# Nanobody mutations against a YgiT-type zinc finger protein

A cysteine sits in the helical part of this binding site, directly after an arginine and about one turn from a lysine and a valine. Charged and nonpolar side chains thus lie close together, with a short strand and its flanking loops completing the surface. The target is a YgiT-type zinc finger domain-containing protein from Acidiferrobacter, possibly just one domain of it, and the binder is a 122-residue nanobody. Every structure and binding outcome here comes from computation rather than measurement.

Target sequence: MRNWFTRLKRHDPHAAPRLCERCASPSLKRQIATYPVDLTGRLAGRRVDVYRVELDRCRQCGHLMPTPEGQAKVKRCVKVGRKLFLKSLD

Starting nanobody: EVQLQASGGGLVQAGGSLRLSCAASGSFGSILSMAWYRQSPGKERELVAKSRRDSTSYADSVKGRFTISNDAAKNTVDLQMNSLKPEDTAVYYCNAEISVFDDGDFLILSVWGQGTQVTVSS

Structure prediction before any mutation:
Amino acid sequence: MRNWFTRLKRHDPHAAPRLCERCASPSLKRQIATYPVDLTGRLAGRRVDVYRVELDRCRQCGHLMPTPEGQAKVKRCVKVGRKLFLKSLD
Amino acid sequence: EVQLQASGGGLVQAGGSLRLSCAASGSFGSILSMAWYRQSPGKERELVAKSRRDSTSYADSVKGRFTISNDAAKNTVDLQMNSLKPEDTAVYYCNAEISVFDDGDFLILSVWGQGTQVTVSS
């Protein structure tokens, strides 16, 4: 079917304008980048880097803020990373 | 225990040698690479050596002095460090890039071990 245009609009990175969560600057750059996640609890001190995450980077302070699609990827990868570390503790 | 445990650090005189070891244990997906990084105070973490299936690479500052190797019997990746210099003083970290098949998708992520201190005295 010919509705590929509608799918492209569903992936529009401008669907929700944002302010930086750290410094409130509206000056953000949408990009694909590696997103680091420091683990907590029993895994404090461990870190997972999630590759190729869609996110906004604050031009003022450098803070990284995943888009909703980027955050979904981050959650999946962190869950996988936690399973790997926790299984090795058993 | 925990995966990607780095060991073998310590204090050594300039010109000496140390061997770092990183054990990869437990059940996980495909390992695409294993690497050693280091970080000195006030500086960014930098790549020291990286091992892939069919290739290795080294930072220019360590070529000829450091050797990365696998020990299949122990499931470890080792970093042999010879001719150590005070400039090699840093916390050394083991890193693994992993590909995991999850719910119809391949996920690619990397995981970091705890660091081990290497101090080279002049």

Numbering runs sequentially along each chain and follows no antibody scheme. In the starting model, the binder's CDR3 and adjoining framework pair with the target strand at Arg47 and Asp49, while CDR3 side chains reach target Tyr51, Arg76, Cys77 and Val80. All mutations are in the binder. Each variant is built on and compared with the reference, the best design up to that point.

## Leu107→Asp

Leu107→Asp in CDR3 is probably deleterious, according to the calculation. The leucine rests against target Arg76 and Cys77. Aspartate could in principle pair with the arginine, but the variant cannot be placed reliably on the target. Binder Asp102 and Asp105 already form salt bridges to Arg76, so another carboxylate may crowd the area with negative charge while giving up nonpolar contact.

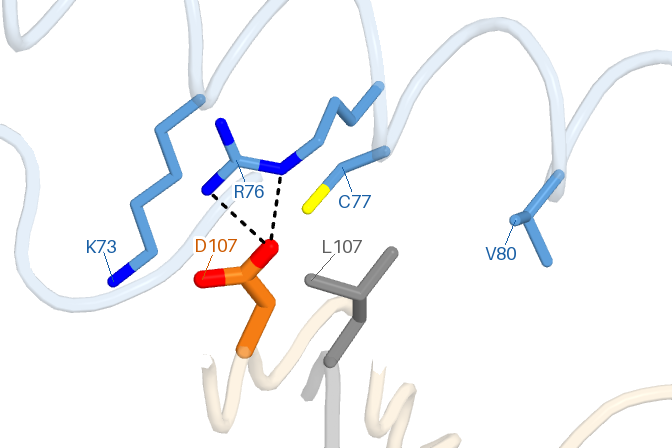
Leu107→Asp near target Lys73, Arg76, Cys77 and Val80, with the old side chain in gray, the new one in orange and target residues in blue. These views use one predicted model apiece and draw its polar contacts as dashes; some don't hold up in repeat predictions, and the text doesn't count them.

## Phe28→Trp

Phe28→Trp in CDR1 is predicted to bind more tightly and becomes the reference. Both rings lie against Leu84 on the helical face of the target. The larger indole may cover this nonpolar surface better, although the unchanged contact partner leaves the reason uncertain.

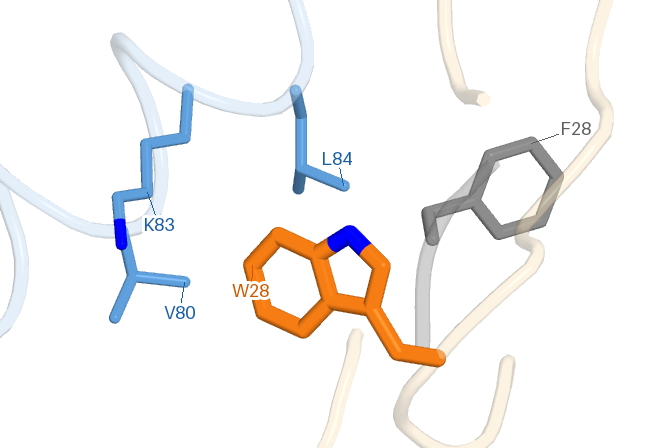
Phe28→Trp beside target Val80, Lys83 and Leu84.

## Leu107→Val

The calculation strongly disfavors Leu107→Val. In the reference, the leucine touches target Lys73, Arg76 and Cys77, whereas the variant has no dependable bound model. Valine is also hydrophobic, but it is shorter and branches next to the backbone, so it may fit this surface poorly or alter the loop's shape.

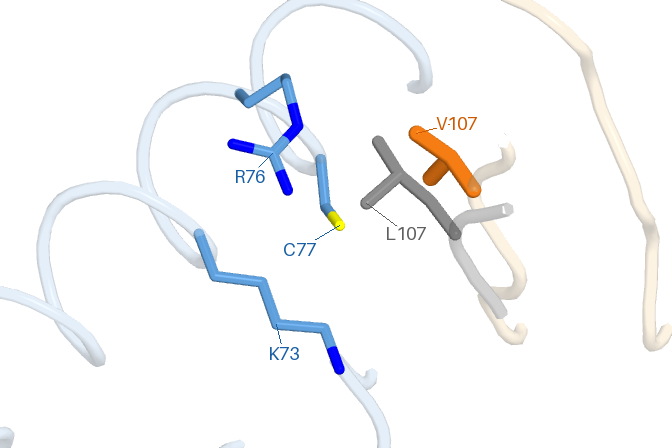
Leu107→Val near target Lys73, Arg76 and Cys77.

## Trp28→Glu and Leu109→Ala

Together, Trp28→Glu and Leu109→Ala are predicted to bind much more weakly. Trp28 contacts target Leu84, and Leu109 in CDR3 contacts Val48 on the target strand. One mutation puts a charge by a nonpolar patch and the other removes most of a side chain. No convincing complex emerges, and either mutation or both could be responsible.

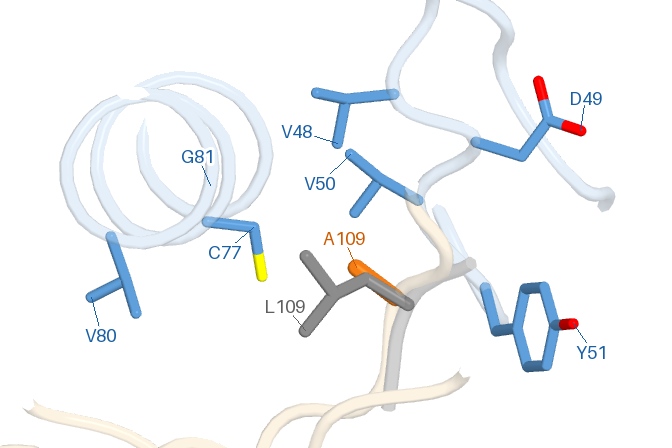
Leu109→Ala with the target segment from Val48 to Tyr51, plus Cys77, Val80 and Gly81.

## Glu97→Ile

Glu97→Ile, near the start of CDR3, is predicted to be strongly deleterious. The glutamate lies against target Tyr51 and hydrogen-bonds to it. An isoleucine side chain cannot make that bond, and the variant's placement becomes uncertain, which suggests that Tyr51 needs a polar partner here.

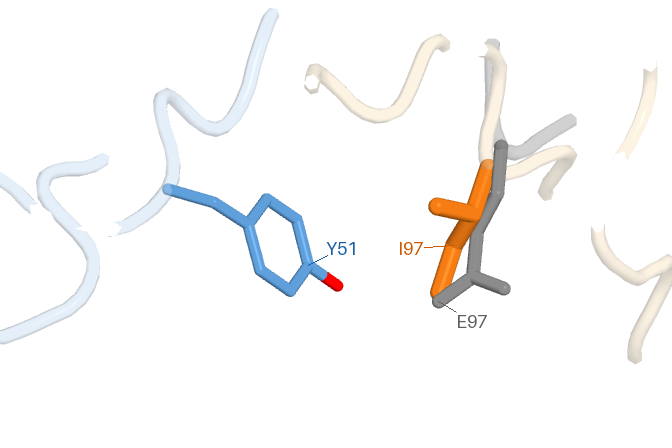
Glu97→Ile next to target Tyr51.

## Leu109→Phe

Leu109→Phe is favored by the calculation and is carried forward. Where leucine reaches only target Val48, phenylalanine also meets Cys77, Val80 and Gly81. The ring plausibly fills the space between strand and helix, helped by the glycine's lack of a side chain. Nearby, binder Ser110 gains a hydrogen bond to target Tyr51, while binder Ile108 loses its backbone bond to that residue.

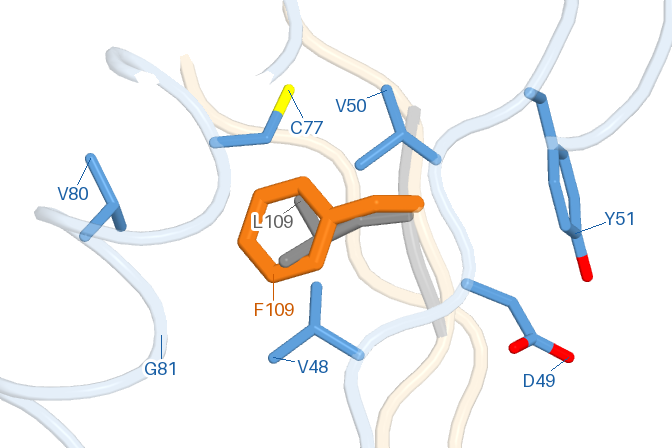
Leu109→Phe among target Val48, Cys77, Val80 and Gly81.

## Ser110→Met

With Ser110→Met in CDR3, predicted binding is much weaker. Methionine keeps the backbone hydrogen bond to target Asp49 and still touches Tyr51, but the serine's hydrogen bond to Tyr51 disappears. The framework adjusts too: binder Gln3 moves from target Ser88 to Phe85, and binder Trp112 settles against Asp49. The lost hydroxyl, the added bulk or both may account for the penalty.

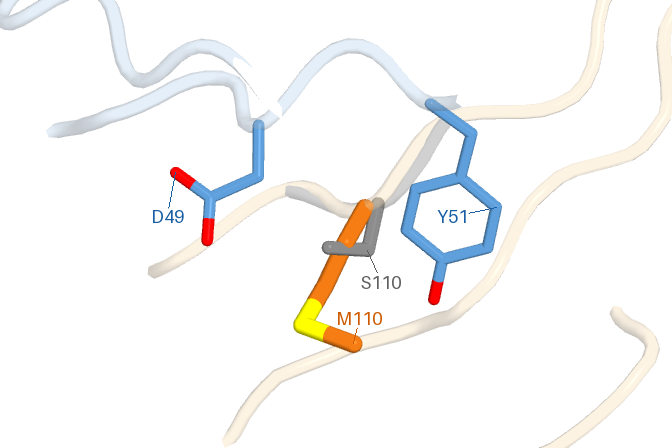
Ser110→Met beside target Asp49 and Tyr51.

## Asp105→Leu and Leu107→Asp

The combination of Asp105→Leu and Leu107→Asp is predicted to be beneficial, making it the new reference. The salt bridge to target Arg76 moves from position 105 to Asp107, which also touches Lys73 and Cys77, and Leu105 now lies against the arginine. Binder Ile108 regains its backbone bond to Tyr51, while binder Asp102 gives up its salt bridge and backbone bond to Arg76.

Leu107→Asp was probably unfavorable on its own, so context appears to matter. Relocating a charge may avoid the crowding caused by adding one. However, Trp28 and Phe109 have also arrived since then, and neither mutation in this pair can take sole credit.

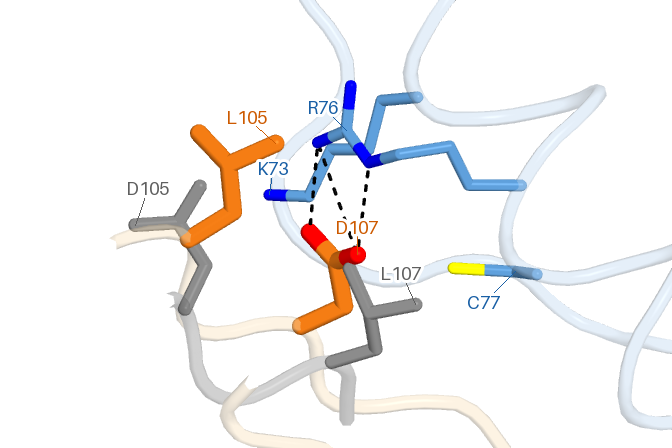
Asp105→Leu and Leu107→Asp around target Lys73, Arg76 and Cys77.

## Trp28→Ile and Ile98→Leu

Pairing Trp28→Ile with Ile98→Leu is strongly disfavored by the calculation. Trp28 now rests on target Val80 and Lys83, whereas the smaller isoleucine meets Val80 and Leu84. Position 98 in CDR3 only grazes Leu84 with either side chain. Binder Gln114, in the framework, also loses its contacts with target Ala44 and Gly45. Losing the broad ring may contribute, but this variant cannot separate the two mutations.

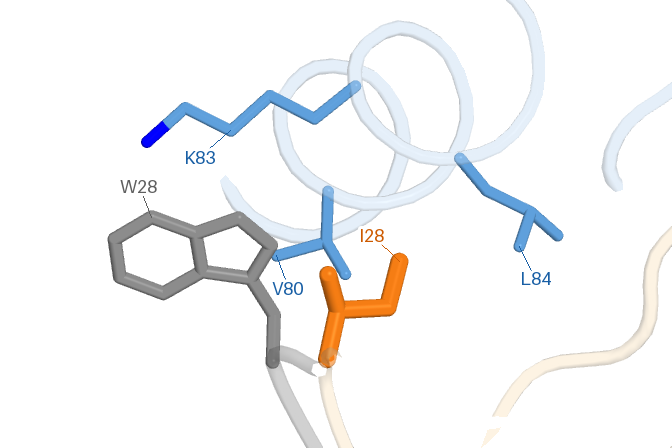
Trp28→Ile against target Val80, Lys83 and Leu84.

## Asp107→Met

Asp107→Met is predicted to weaken binding sharply. Methionine touches target Arg76 and Cys77 but forfeits the salt bridge and the contact with Lys73. A new backbone hydrogen bond from binder Val2 to target Ser88 does not compensate. With leucine at 105, the loop appears to depend on a negative charge at 107.

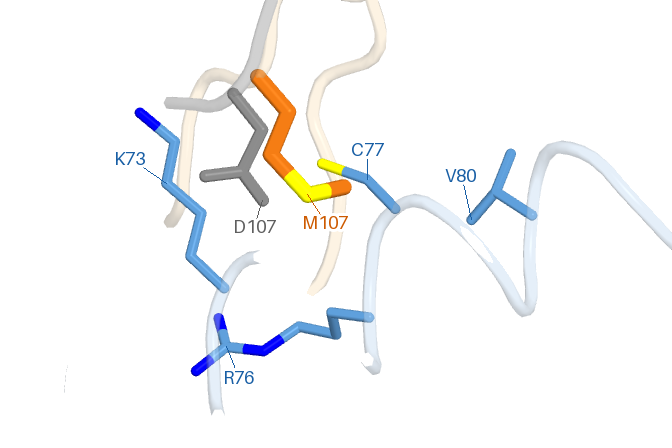
Asp107→Met near target Lys73, Arg76, Cys77 and Val80.

## Asp107→Glu

The Asp107→Glu variant is predicted to bind more weakly. Glutamate keeps the packing on target Lys73 and Cys77 and the salt bridge to Arg76, and even adds a salt bridge to Lys73. These contacts do not explain the decline. The longer, more flexible side chain may simply cost more to hold in place.

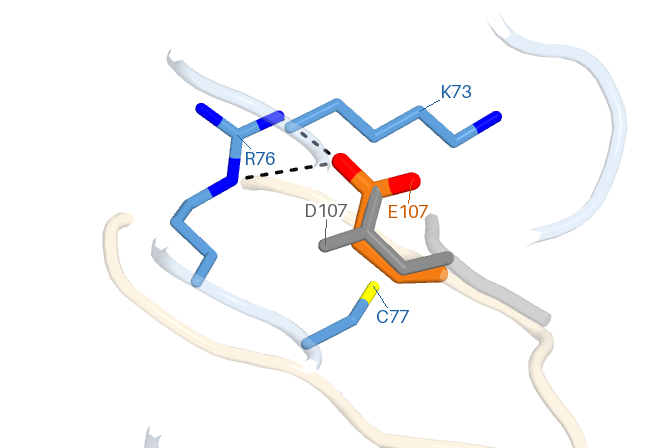
Asp107→Glu facing target Lys73, Arg76 and Cys77.

## Ser55→Gly and Ile98→Leu

The calculation disfavors Ser55→Gly combined with Ile98→Leu. Position 55 in CDR2 has no consistent contact with the target before or after, and position 98 still just brushes Leu84. Binder Trp28 loses its contact with target Lys83, hinting at an indirect effect on the loops that cannot be assigned to either mutation.

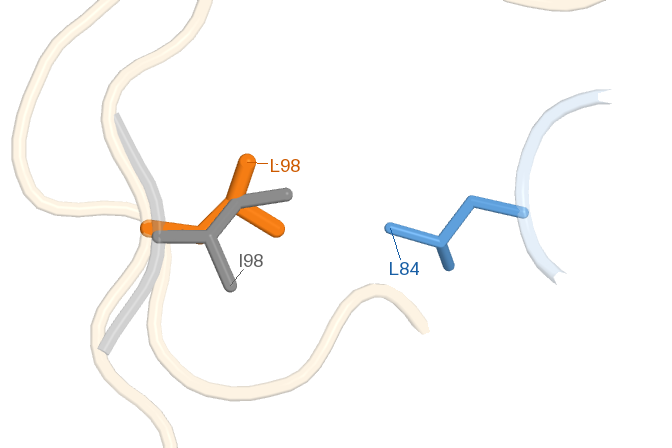
Ile98→Leu near target Leu84.

## Gly29→Ala and Val100→Ser

Gly29→Ala with Val100→Ser is predicted to be roughly neutral, and the reference is kept. In CDR1, alanine makes a faint contact with target Val80 that glycine lacks. In CDR3, serine sits against Val80, which the valine only skims. Both positions seem tolerant of these changes, though opposing effects could cancel.

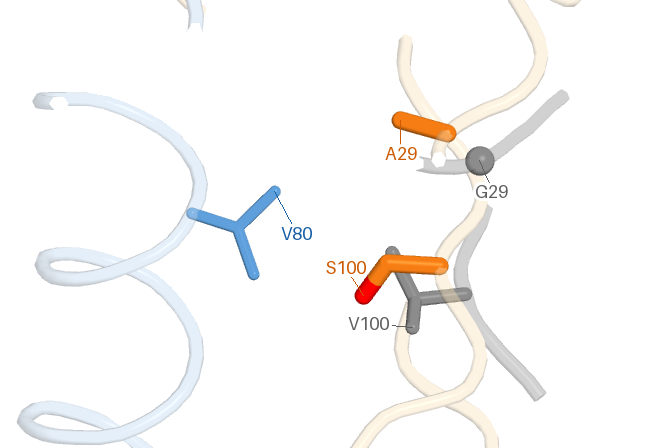
Gly29→Ala and Val100→Ser around target Val80.

## Trp28→Ile and Gly29→Ala

Predicted binding is weaker when Trp28→Ile accompanies Gly29→Ala. The tryptophan's contacts with target Val80 and Lys83 vanish, and neither new residue holds a persistent contact. Because Ala29 appeared in a neutral pair, the missing ring is the likelier cause, though it is not isolated here.

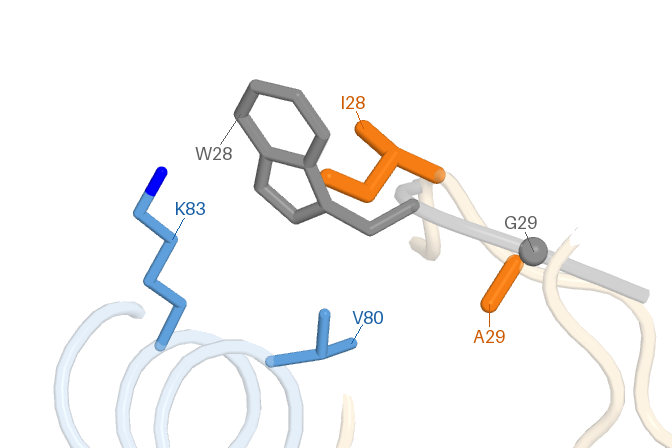
Trp28→Ile and Gly29→Ala near target Val80 and Lys83.

## Leu105→Arg and Phe109→Asp

Leu105→Arg plus Phe109→Asp is predicted to be highly deleterious. The reference has Leu105 against target Arg76 and Phe109 against Val48, Cys77 and Val80, while the variant yields no trustworthy binding arrangement. Arginine could be repelled by Arg76, and aspartate would bring a charge into a nonpolar pocket. Either might be enough.

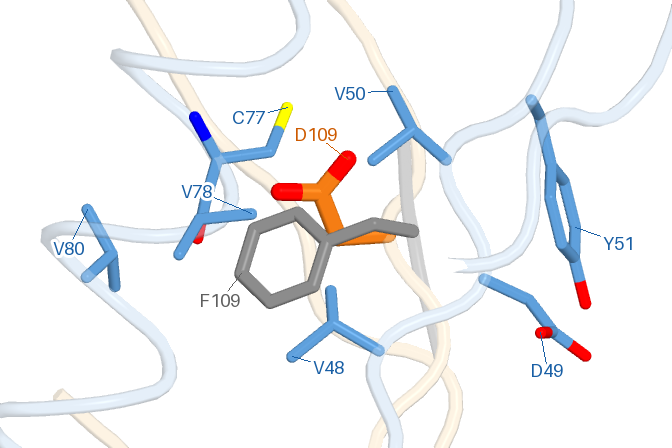
Phe109→Asp, with the variant overlaid on the earlier design's pose, near target Val48, Cys77 and Val80.

## Trp28→Ile

On its own, Trp28→Ile is predicted to bind more weakly. Isoleucine retains target Val80 and Lys83 and adds Leu84, but binder Gln114 again loses Ala44 and Gly45. A broad aromatic face may support the overall fit better than a branched side chain does. The predicted loss was larger with Ile98→Leu included, suggesting that mutation has its own cost.

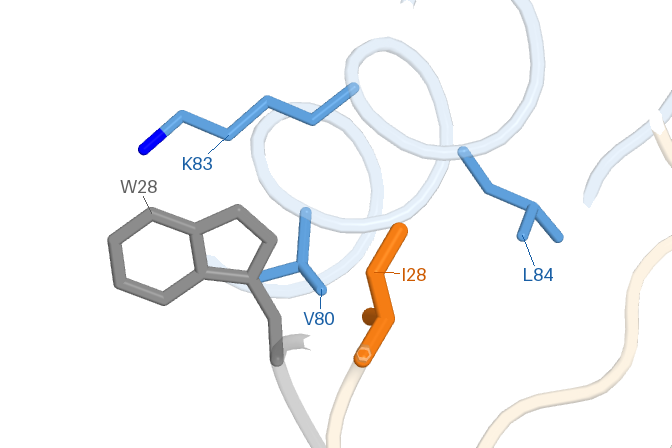
Trp28→Ile beside target Val80, Lys83 and Leu84.

## Leu105→Met and Asp107→Glu

Leu105→Met together with Asp107→Glu is disfavored by the calculation. Methionine lies on target Arg76 as leucine does, and glutamate again forms salt bridges to both Lys73 and Arg76. Binder Ile108 loses its backbone bond to target Tyr51. Glu107 alone was already unfavorable, so the effect of Met105 remains unclear.

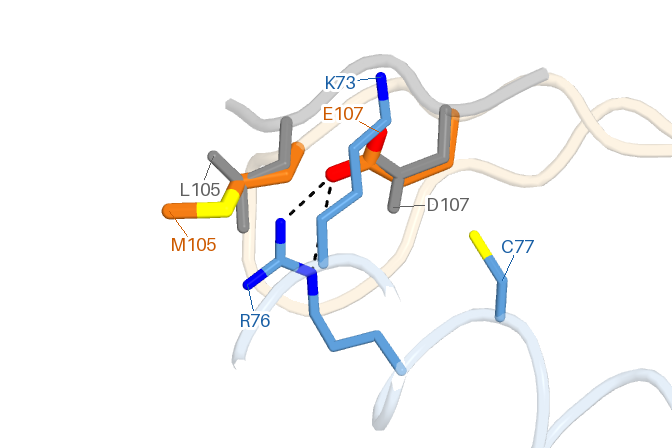
Leu105→Met and Asp107→Glu around target Lys73, Arg76 and Cys77.

## The resulting design

The best design carries Phe28→Trp, Asp105→Leu, Leu107→Asp and Leu109→Phe. It is predicted to bind much more tightly than the starting nanobody, with moderate confidence in the modelled interface.

Final nanobody: EVQLQASGGGLVQAGGSLRLSCAASGSWGSILSMAWYRQSPGKERELVAKSRRDSTSYADSVKGRFTISNDAAKNTVDLQMNSLKPEDTAVYYCNAEISVFDDGLFDIFSVWGQGTQVTVSS

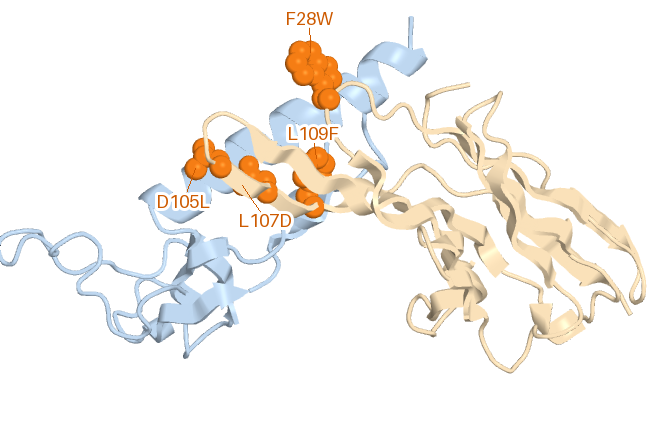
The final complex, with the target in pale blue, the binder in pale orange and the side chains that differ from the start as orange spheres.

## What this target wants from a binder

The predictions favor aromatic side chains at two binder positions: phenylalanine at 109, bridging target Val48, Cys77 and Val80, and tryptophan at 28, covering Val80 and Lys83. Isoleucine at 28 is disfavored, as is every tested pair that makes 109 small or puts a charge at 28 or 109.

Around target Arg76, they favor aspartate at 107 together with leucine at 105. In that setting, methionine at 107 is strongly disfavored, and even glutamate falls short despite its additional salt bridge. Adding Asp107 while keeping Asp105 is probably best avoided.

Along the strand, the modelled interface rests on backbone hydrogen bonds from binder Ile108, Ser110 and Trp112 to target Tyr51, Asp49 and Arg47, respectively. Beside Tyr51, the predictions favor keeping polar Glu97 and small Ser110, since the hydrophobic replacement tried at each is strongly deleterious in the calculation. Binder Arg45 remains close to the like-charged target Arg47, and whether changing it would help is untested.